Reshaping a nanobody against methylmalonyl-CoA epimerase

The target was methylmalonyl-CoA epimerase from Chlorobiaceae: MIDRIDHIAIAVENLDNAIDTWTKLLGCSRSAVTIHEVPSEKVRAAFIAVGQTKIELLEPLGDDGPIAKFLSKNGEGMHHIALATDDAAAEAERAAALGITPLGEPSTGAGGKKIVFLHPRQTNRVLVEFVEPKPDHSFIP

The starting binder was a 115-residue nanobody: QLQLVESGGGLVQAGGSMRLSCAASRNVALLLVGWHRQAPGKQRELVAKILVDSTDYADSVKGRFTISRDNTKNTVYLQMNSLKVEDTAVYYCAADDAFTFIEYWGQGTQVTVSS

In silico complex, binder last:
Amino acid sequence: MIDRIDHIAIAVENLDNAIDTWTKLLGCSRSAVTIHEVPSEKVRAAFIAVGQTKIELLEPLGDDGPIAKFLSKNGEGMHHIALATDDAAAEAERAAALGITPLGEPSTGAGGKKIVFLHPRQTNRVLVEFVEPKPDHSFIP
Amino acid sequence: QLQLVESGGGLVQAGGSMRLSCAASRNVALLLVGWHRQAPGKQRELVAKILVDSTDYADSVKGRFTISRDNTKNTVYLQMNSLKVEDTAVYYCAADDAFTFIEYWGQGTQVTVSS
């Protein structure tokens, strides 16, 4: 079952400038922004909470990762929408039965979360991710 | 960069069979790979596509054509059986990268079906 939009990811050229823009738009402090480097994806990511969801800003590290190539082709803009579910594998199977093809088996994504992407050609050219959010994270830093 | 090179085209009699190959310069297991064709004076049309284990076909080729993939060779195939004169076209391999939204195209291979 899809619970909510977990995050909306936006590819940006400059993370500091994008953080400034989005924190002003959302009316929140830069101190509330969480920043991570994700070397396996060759990106630096900033997360800004908006209610039960997050805005994720993605800046490429170097010229050869997927976000760098996305920016070169498309410019800045929305990259993917992540949908929260308790069972990413079950949702991927359900999507496949609807003709929306999963990109392989669920794998481990940022923060150790189980994820699986769906190909955008069958969802109006929007890249969709299923993500299993961790249960209550009061014990995890 | 992804490079796609088609091969296997040529002249074949109606009713015959032919297999096209699309050799990729890197792994294409998670790319949407399709065969398209363009007959003289016609628009390019999708013939078959494969993503992971999901396949789909144009109505005009269902039951006659089969798309498949060998990930150990980074190659996608189009098996064409019961060929008709109207299957005559330049056949192109194309691949879509879901994460970059980049579309790659091969140079094409000519298939000519004679009566």

The site combined a helical stretch of the target (P66, K69, F70, K73, N74), strand residues H79 and F117, loop residues T101, L103 and L127, and the segment from H119 to R121. The nanobody reached it mainly through CDR3. Numbering runs sequentially along each chain, without an antibody scheme. All structures and binding outcomes here were computed, not measured.

The first variant, L30N+D96L, replaced a CDR1 leucine resting on target L103 and a CDR3 aspartate salt-bridged to target R121. Its predicted binding fell far below that of the start, which remained the working design. No reliable pose emerged. Leucine cannot pair with arginine's charge, a plausible cause, though neither replacement was tested alone.

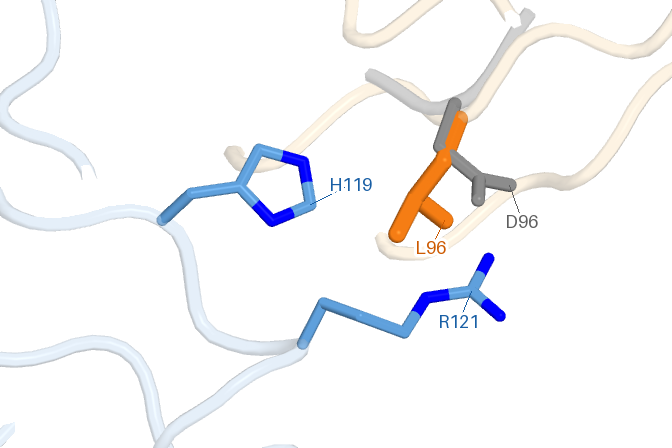
D96L beside target H119 and R121, with the old side chain gray, the new one orange and target residues blue. The close-ups each come from a single predicted structure, whose polar contacts are dashed; the text follows the consensus of the predictions, so the two can differ.

L32I+T100W+F101Y changed three contact residues. Binder L32 touched target H119 and R121, binder T100 met target P66, K69 and N74, and binder F101 lay against target F70, P120 and L127. Were the binder to take these on, the expected result would be a large loss of binding. Its placement became uncertain, perhaps because the larger side chains crowded CDR3.

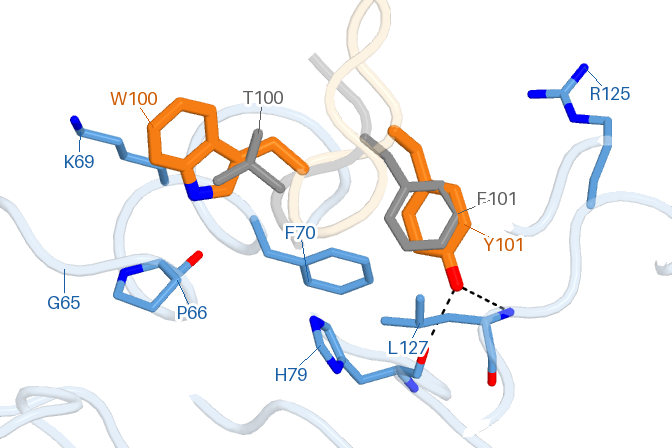
T100W and F101Y near target P66, K69, F70 and L127.

V28T+L30S made CDR1 more polar. Binder V28 had no lasting contact, while L30 leaned on target L103. With both included, the binder was predicted to outbind the working design, and the pair was carried forward. T28 stayed free and S30 only grazed target L103 and H119. However, binder V52 and S54 gained contacts with target L103 and T101 respectively, and binder D96 gained a backbone hydrogen bond to target H119. The altered CDR1 may have let the other loops settle closer.

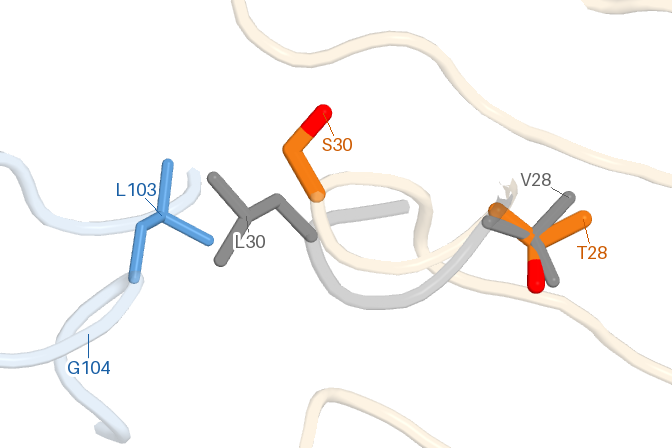
V28T and L30S with target L103 and G104.

V52K+A98Y+F99L altered the valine on target T101 and L103, the alanine by target H119, and the phenylalanine against target L103, F117 and L127. The likely effect was much weaker binding. The model could not place this variant securely, so the added charge, added bulk and lost ring all remained suspects.

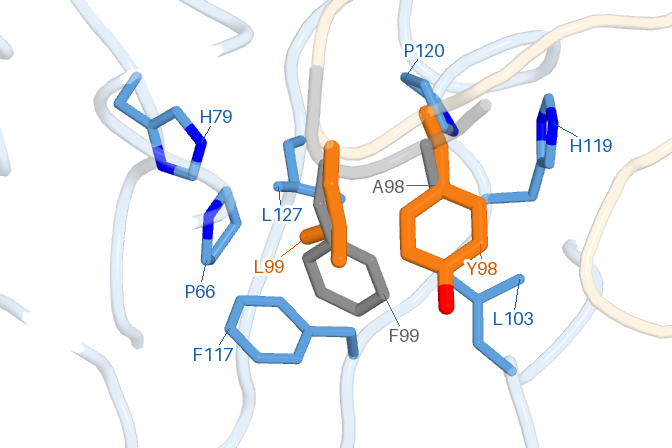
A98Y and F99L among target L103, F117, H119 and L127.

L31D+D53T+S54A changed two residues without stable contacts and the CDR2 serine on target T101. The change seemed to help predicted binding, and this became the working design. D31 brushed target H119, T53 stayed free, and A54 kept the contact with target T101. Binder L32 gained a backbone hydrogen bond to target H119, which may explain the gain, though no single replacement could be credited.

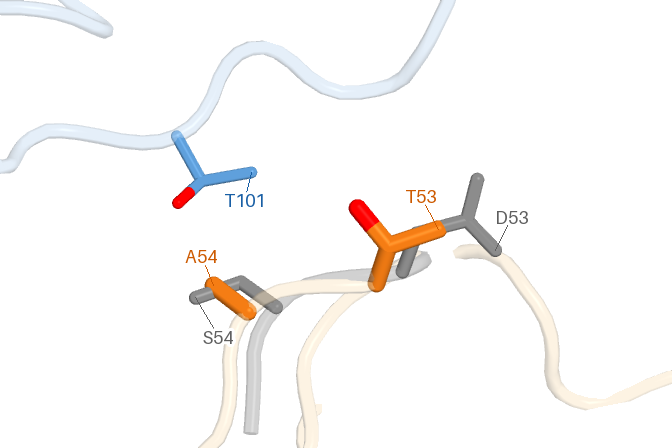
D53T and S54A with target T101.

A98L+I102W enlarged the alanine on target H119 and the isoleucine against target K69 and K73. In this binder, the pair sharply reduced predicted binding. No dependable complex formed, suggesting that at least one position lacked room.

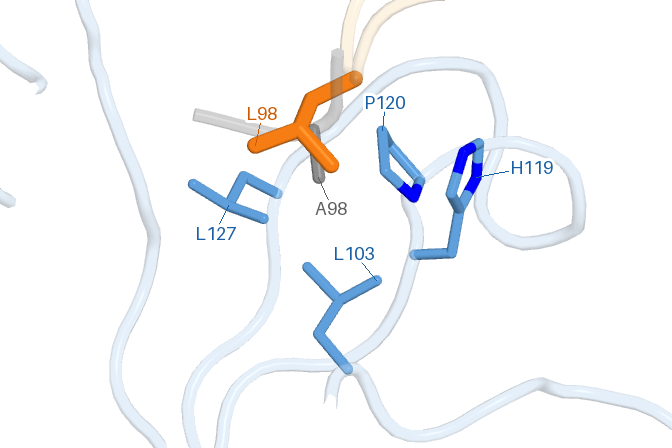
A98L near target L103, H119, P120 and L127.

V52W+A98S+T100L replaced the valine on target T101 and L103, the alanine on target H119, and the threonine on the target's helical stretch. This variant greatly underperformed the working design in the model, with no trustworthy pose. Tryptophan or leucine may have been too bulky, and serine's own effect could not be separated out.

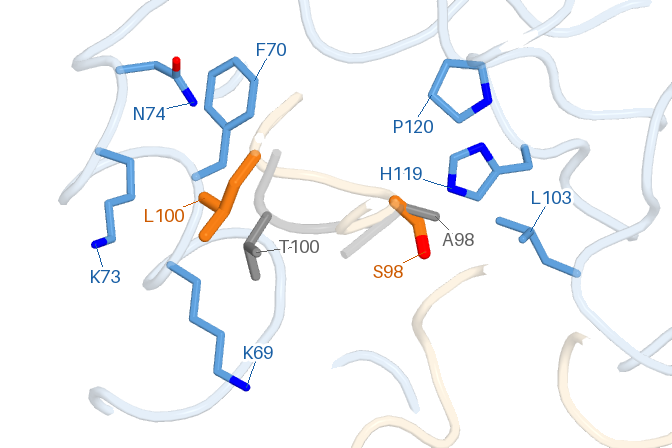
A98S and T100L with target K69, N74, H119 and P120.

A98Y+F101Y put tyrosines in place of the alanine on target H119 and the phenylalanine on target F70, P120 and L127. Adopting both would, by prediction, cost a great deal of binding. The pose was unresolved. One replacement added a whole ring and the other a hydroxyl at a nonpolar patch, and either might have spoiled the fit.

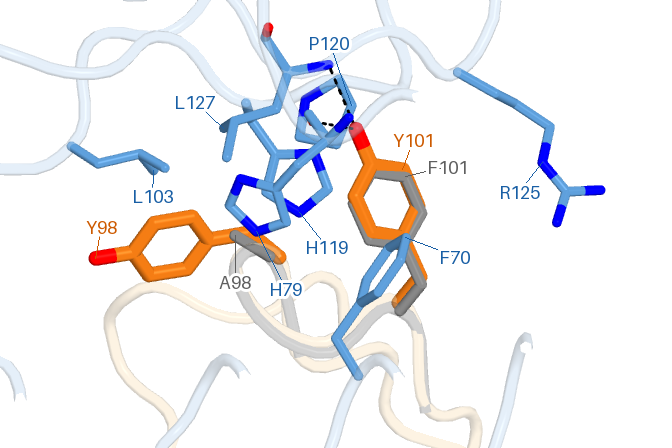
A98Y and F101Y among target F70, H119, P120 and L127.

L32Y+T100M changed two residues making backbone hydrogen bonds, to target H119 and N74 respectively. With this pair included, the binder was expected to fall far short of the working design. Its contacts could not be read reliably. Backbone bonds depend on precise loop placement, which larger side chains could have disturbed.

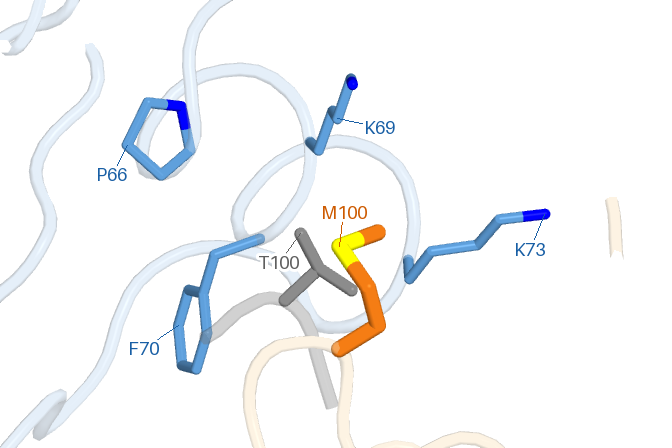
T100M beside target P66, K69, F70 and K73.

D31K+A54S reversed the charge next to target H119 and restored serine at the contact with target T101. The computed effect was far weaker binding, without a settled pose. Serine had been compatible with earlier designs, so lysine was the likelier cause, possibly because its positive charge was unwelcome near the target segment bearing R121.

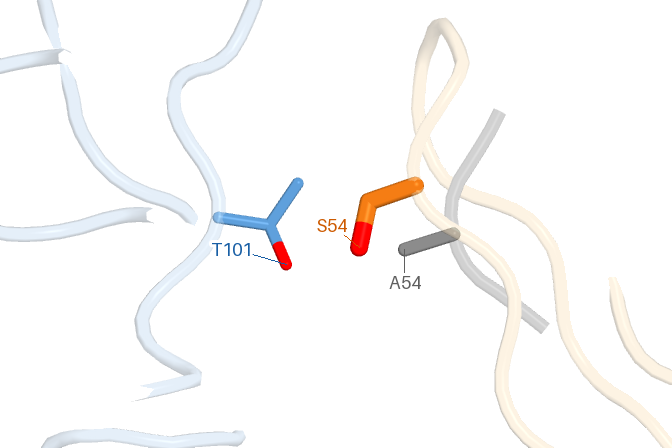
A54S beside target T101.

T100M+I102D replaced the threonine on target P66 and K69 and the isoleucine on target K69 and K73. The change seemed to hurt badly in the prediction, leaving no clear binding position. Aspartate might look a natural partner for lysines, but their long carbon stems also offer nonpolar packing, which isoleucine may have used. Methionine could equally have been responsible.

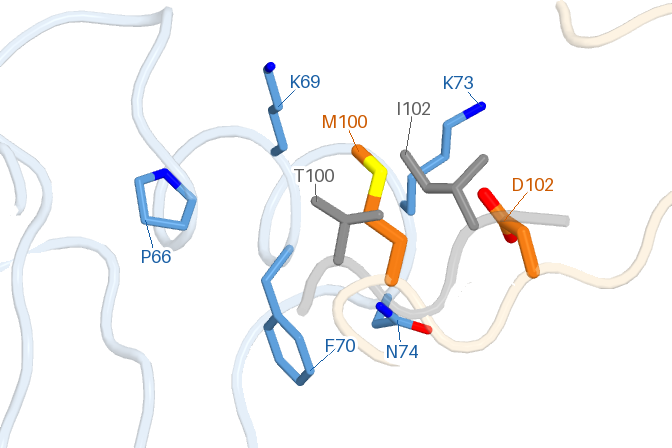
T100M and I102D along target P66, K69, K73 and N74.

L51N+D96E+I102T changed the leucine spanning target T101, L103, H119 and Q122, the aspartate paired with target R121, and the isoleucine on the target lysines. Together they greatly reduced modelled binding, and no convincing pose remained. Two nonpolar residues had become polar, while glutamate's extra length may have misaligned the salt bridge.

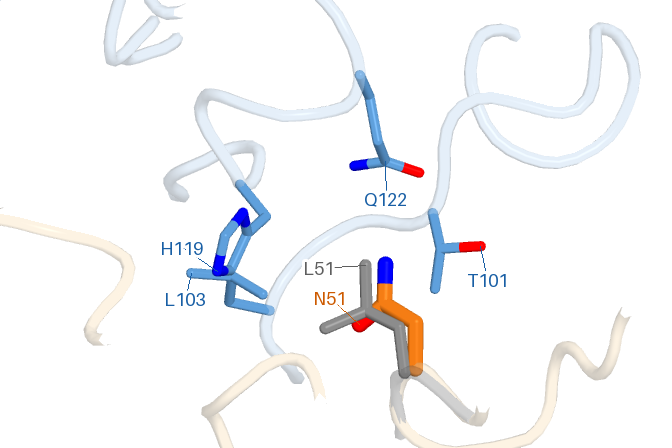
L51N, laid onto the earlier design's pose, with target T101, L103, H119 and Q122.

L32I+F99L exchanged the leucine on target H119 and R121 and the phenylalanine on target L103, F117 and L127. The variant's predicted binding trailed the working design by a wide margin, and its orientation was uncertain. Both positions stayed hydrophobic, which suggested that shape mattered: isoleucine branches closer to the backbone, and leucine lacks phenylalanine's flat face.

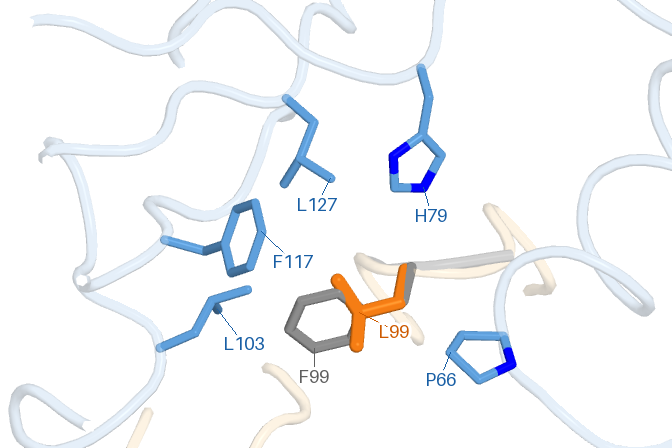
F99L among target H79, L103, F117 and L127.

L32H+A54Q+F101E brought polar groups to the leucine's place on target H119, the alanine's on target T101 and the phenylalanine's on target F70, P120 and L127. Were the binder to carry them, a large loss of binding would be expected. No firm pose was found. Burying glutamate against a nonpolar patch was one probable cost.

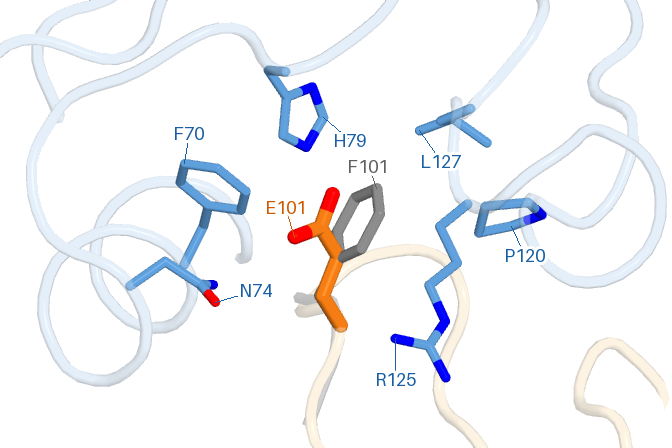
F101E, laid onto the earlier design's pose, with target F70, P120, R125 and L127.

A98M+T100W enlarged the alanine on target H119 and the threonine on target P66 and K69. As long as both were present, the binder was predicted to lag far behind the working design. It could not be positioned reliably, again consistent with limited space around CDR3.

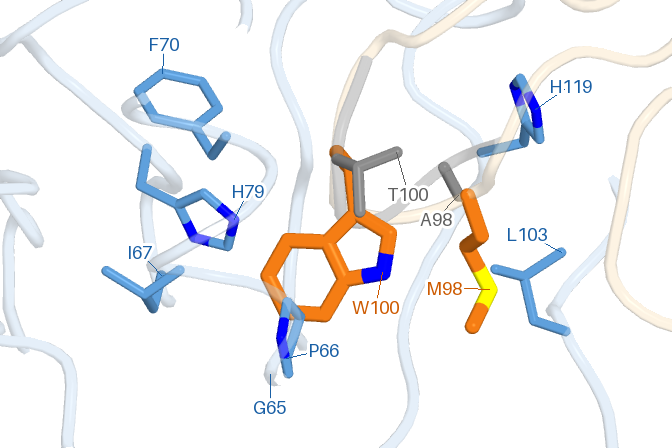
A98M and T100W, laid onto the earlier design's pose, with target P66, F70, L103 and H119.

T100A+F101V shrank the threonine on the target's helical stretch and the phenylalanine on target F70, P120 and L127. The likely effect was much weaker binding, although a pose survived. A100 still touched target P66 and K69 but lost the backbone bond to N74, and V101 reached target F70 and L127 but not P120. Binder D97 gained a salt bridge to target K69, and binder A98 and F99 found extra packing, while binder L51 and V52 lost some. The nanobody apparently shifted without recovering what the larger residues had supplied.

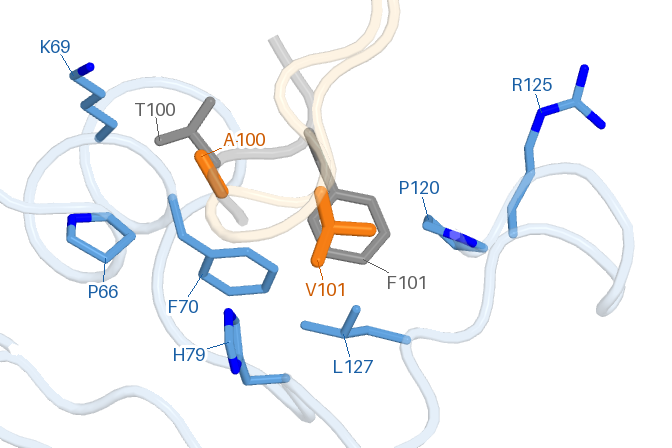
T100A and F101V with target P66, K69, F70, P120 and L127.

S30K+D31H+T53D changed the serine skimming target L103 and H119, the aspartate brushing target H119, and a threonine with no regular partner. The change seemed to do little to predicted binding, so the working design stayed. K30 rested on target L103, H31 still only grazed target H119, and D53 remained free. Binder A98 reached target P120, while binder R26 approached the like-charged target K69, so small gains and costs may have cancelled.

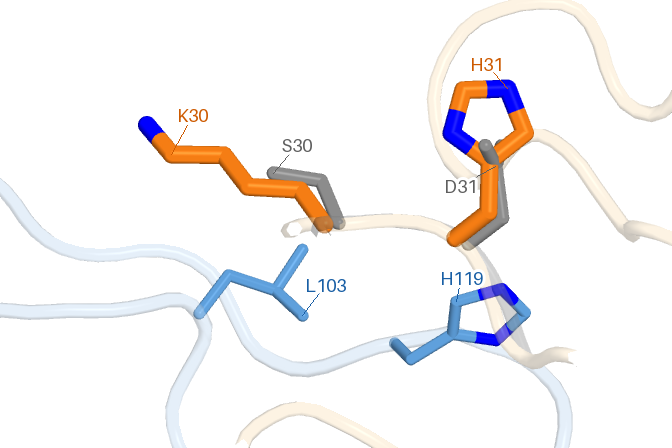
S30K and D31H beside target L103 and H119.

The best design overall carried V28T+L30S+L31D+D53T+S54A and was predicted to bind far better than the start: QLQLVESGGGLVQAGGSMRLSCAASRNTASDLVGWHRQAPGKQRELVAKILVTATDYADSVKGRFTISRDNTKNTVYLQMNSLKVEDTAVYYCAADDAFTFIEYWGQGTQVTVSS

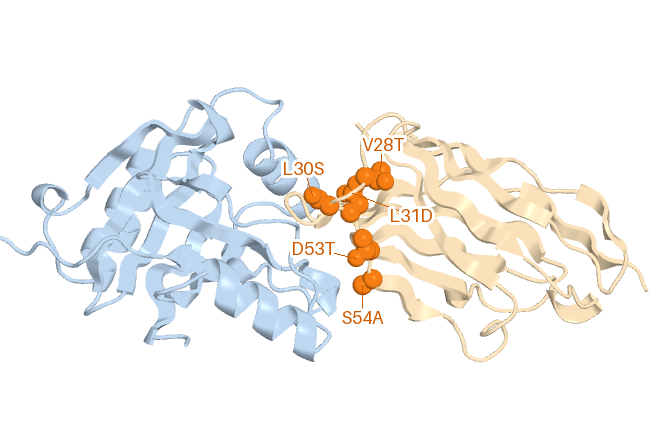
The final complex, with the target pale blue, the binder pale orange and side chains that differ from the start as orange spheres.

The predictions favored keeping the CDR3 core intact. That meant phenylalanine at binder position 99, against target L103, F117 and L127 with a backbone bond to H79, and another at 101, against target F70, P120 and L127. Around them, binder D96 paired with target R121, a small A98 sat on target H119, and binder T100 and I102 lined the helical stretch. Nonpolar binder residues L32, L51, V52 and A54 covered the surface around target T101, L103 and H119.

Every variant that altered the CDR3 core, whether by adding bulk, trimming a ring or changing polarity, had much weaker predicted binding, although combined replacements left individual blame uncertain. Lysine at binder position 31 also looked worth avoiding. The modelled gains came at the edges, from a more polar CDR1 and modest CDR2 changes, accompanied by new backbone hydrogen bonds to target H119.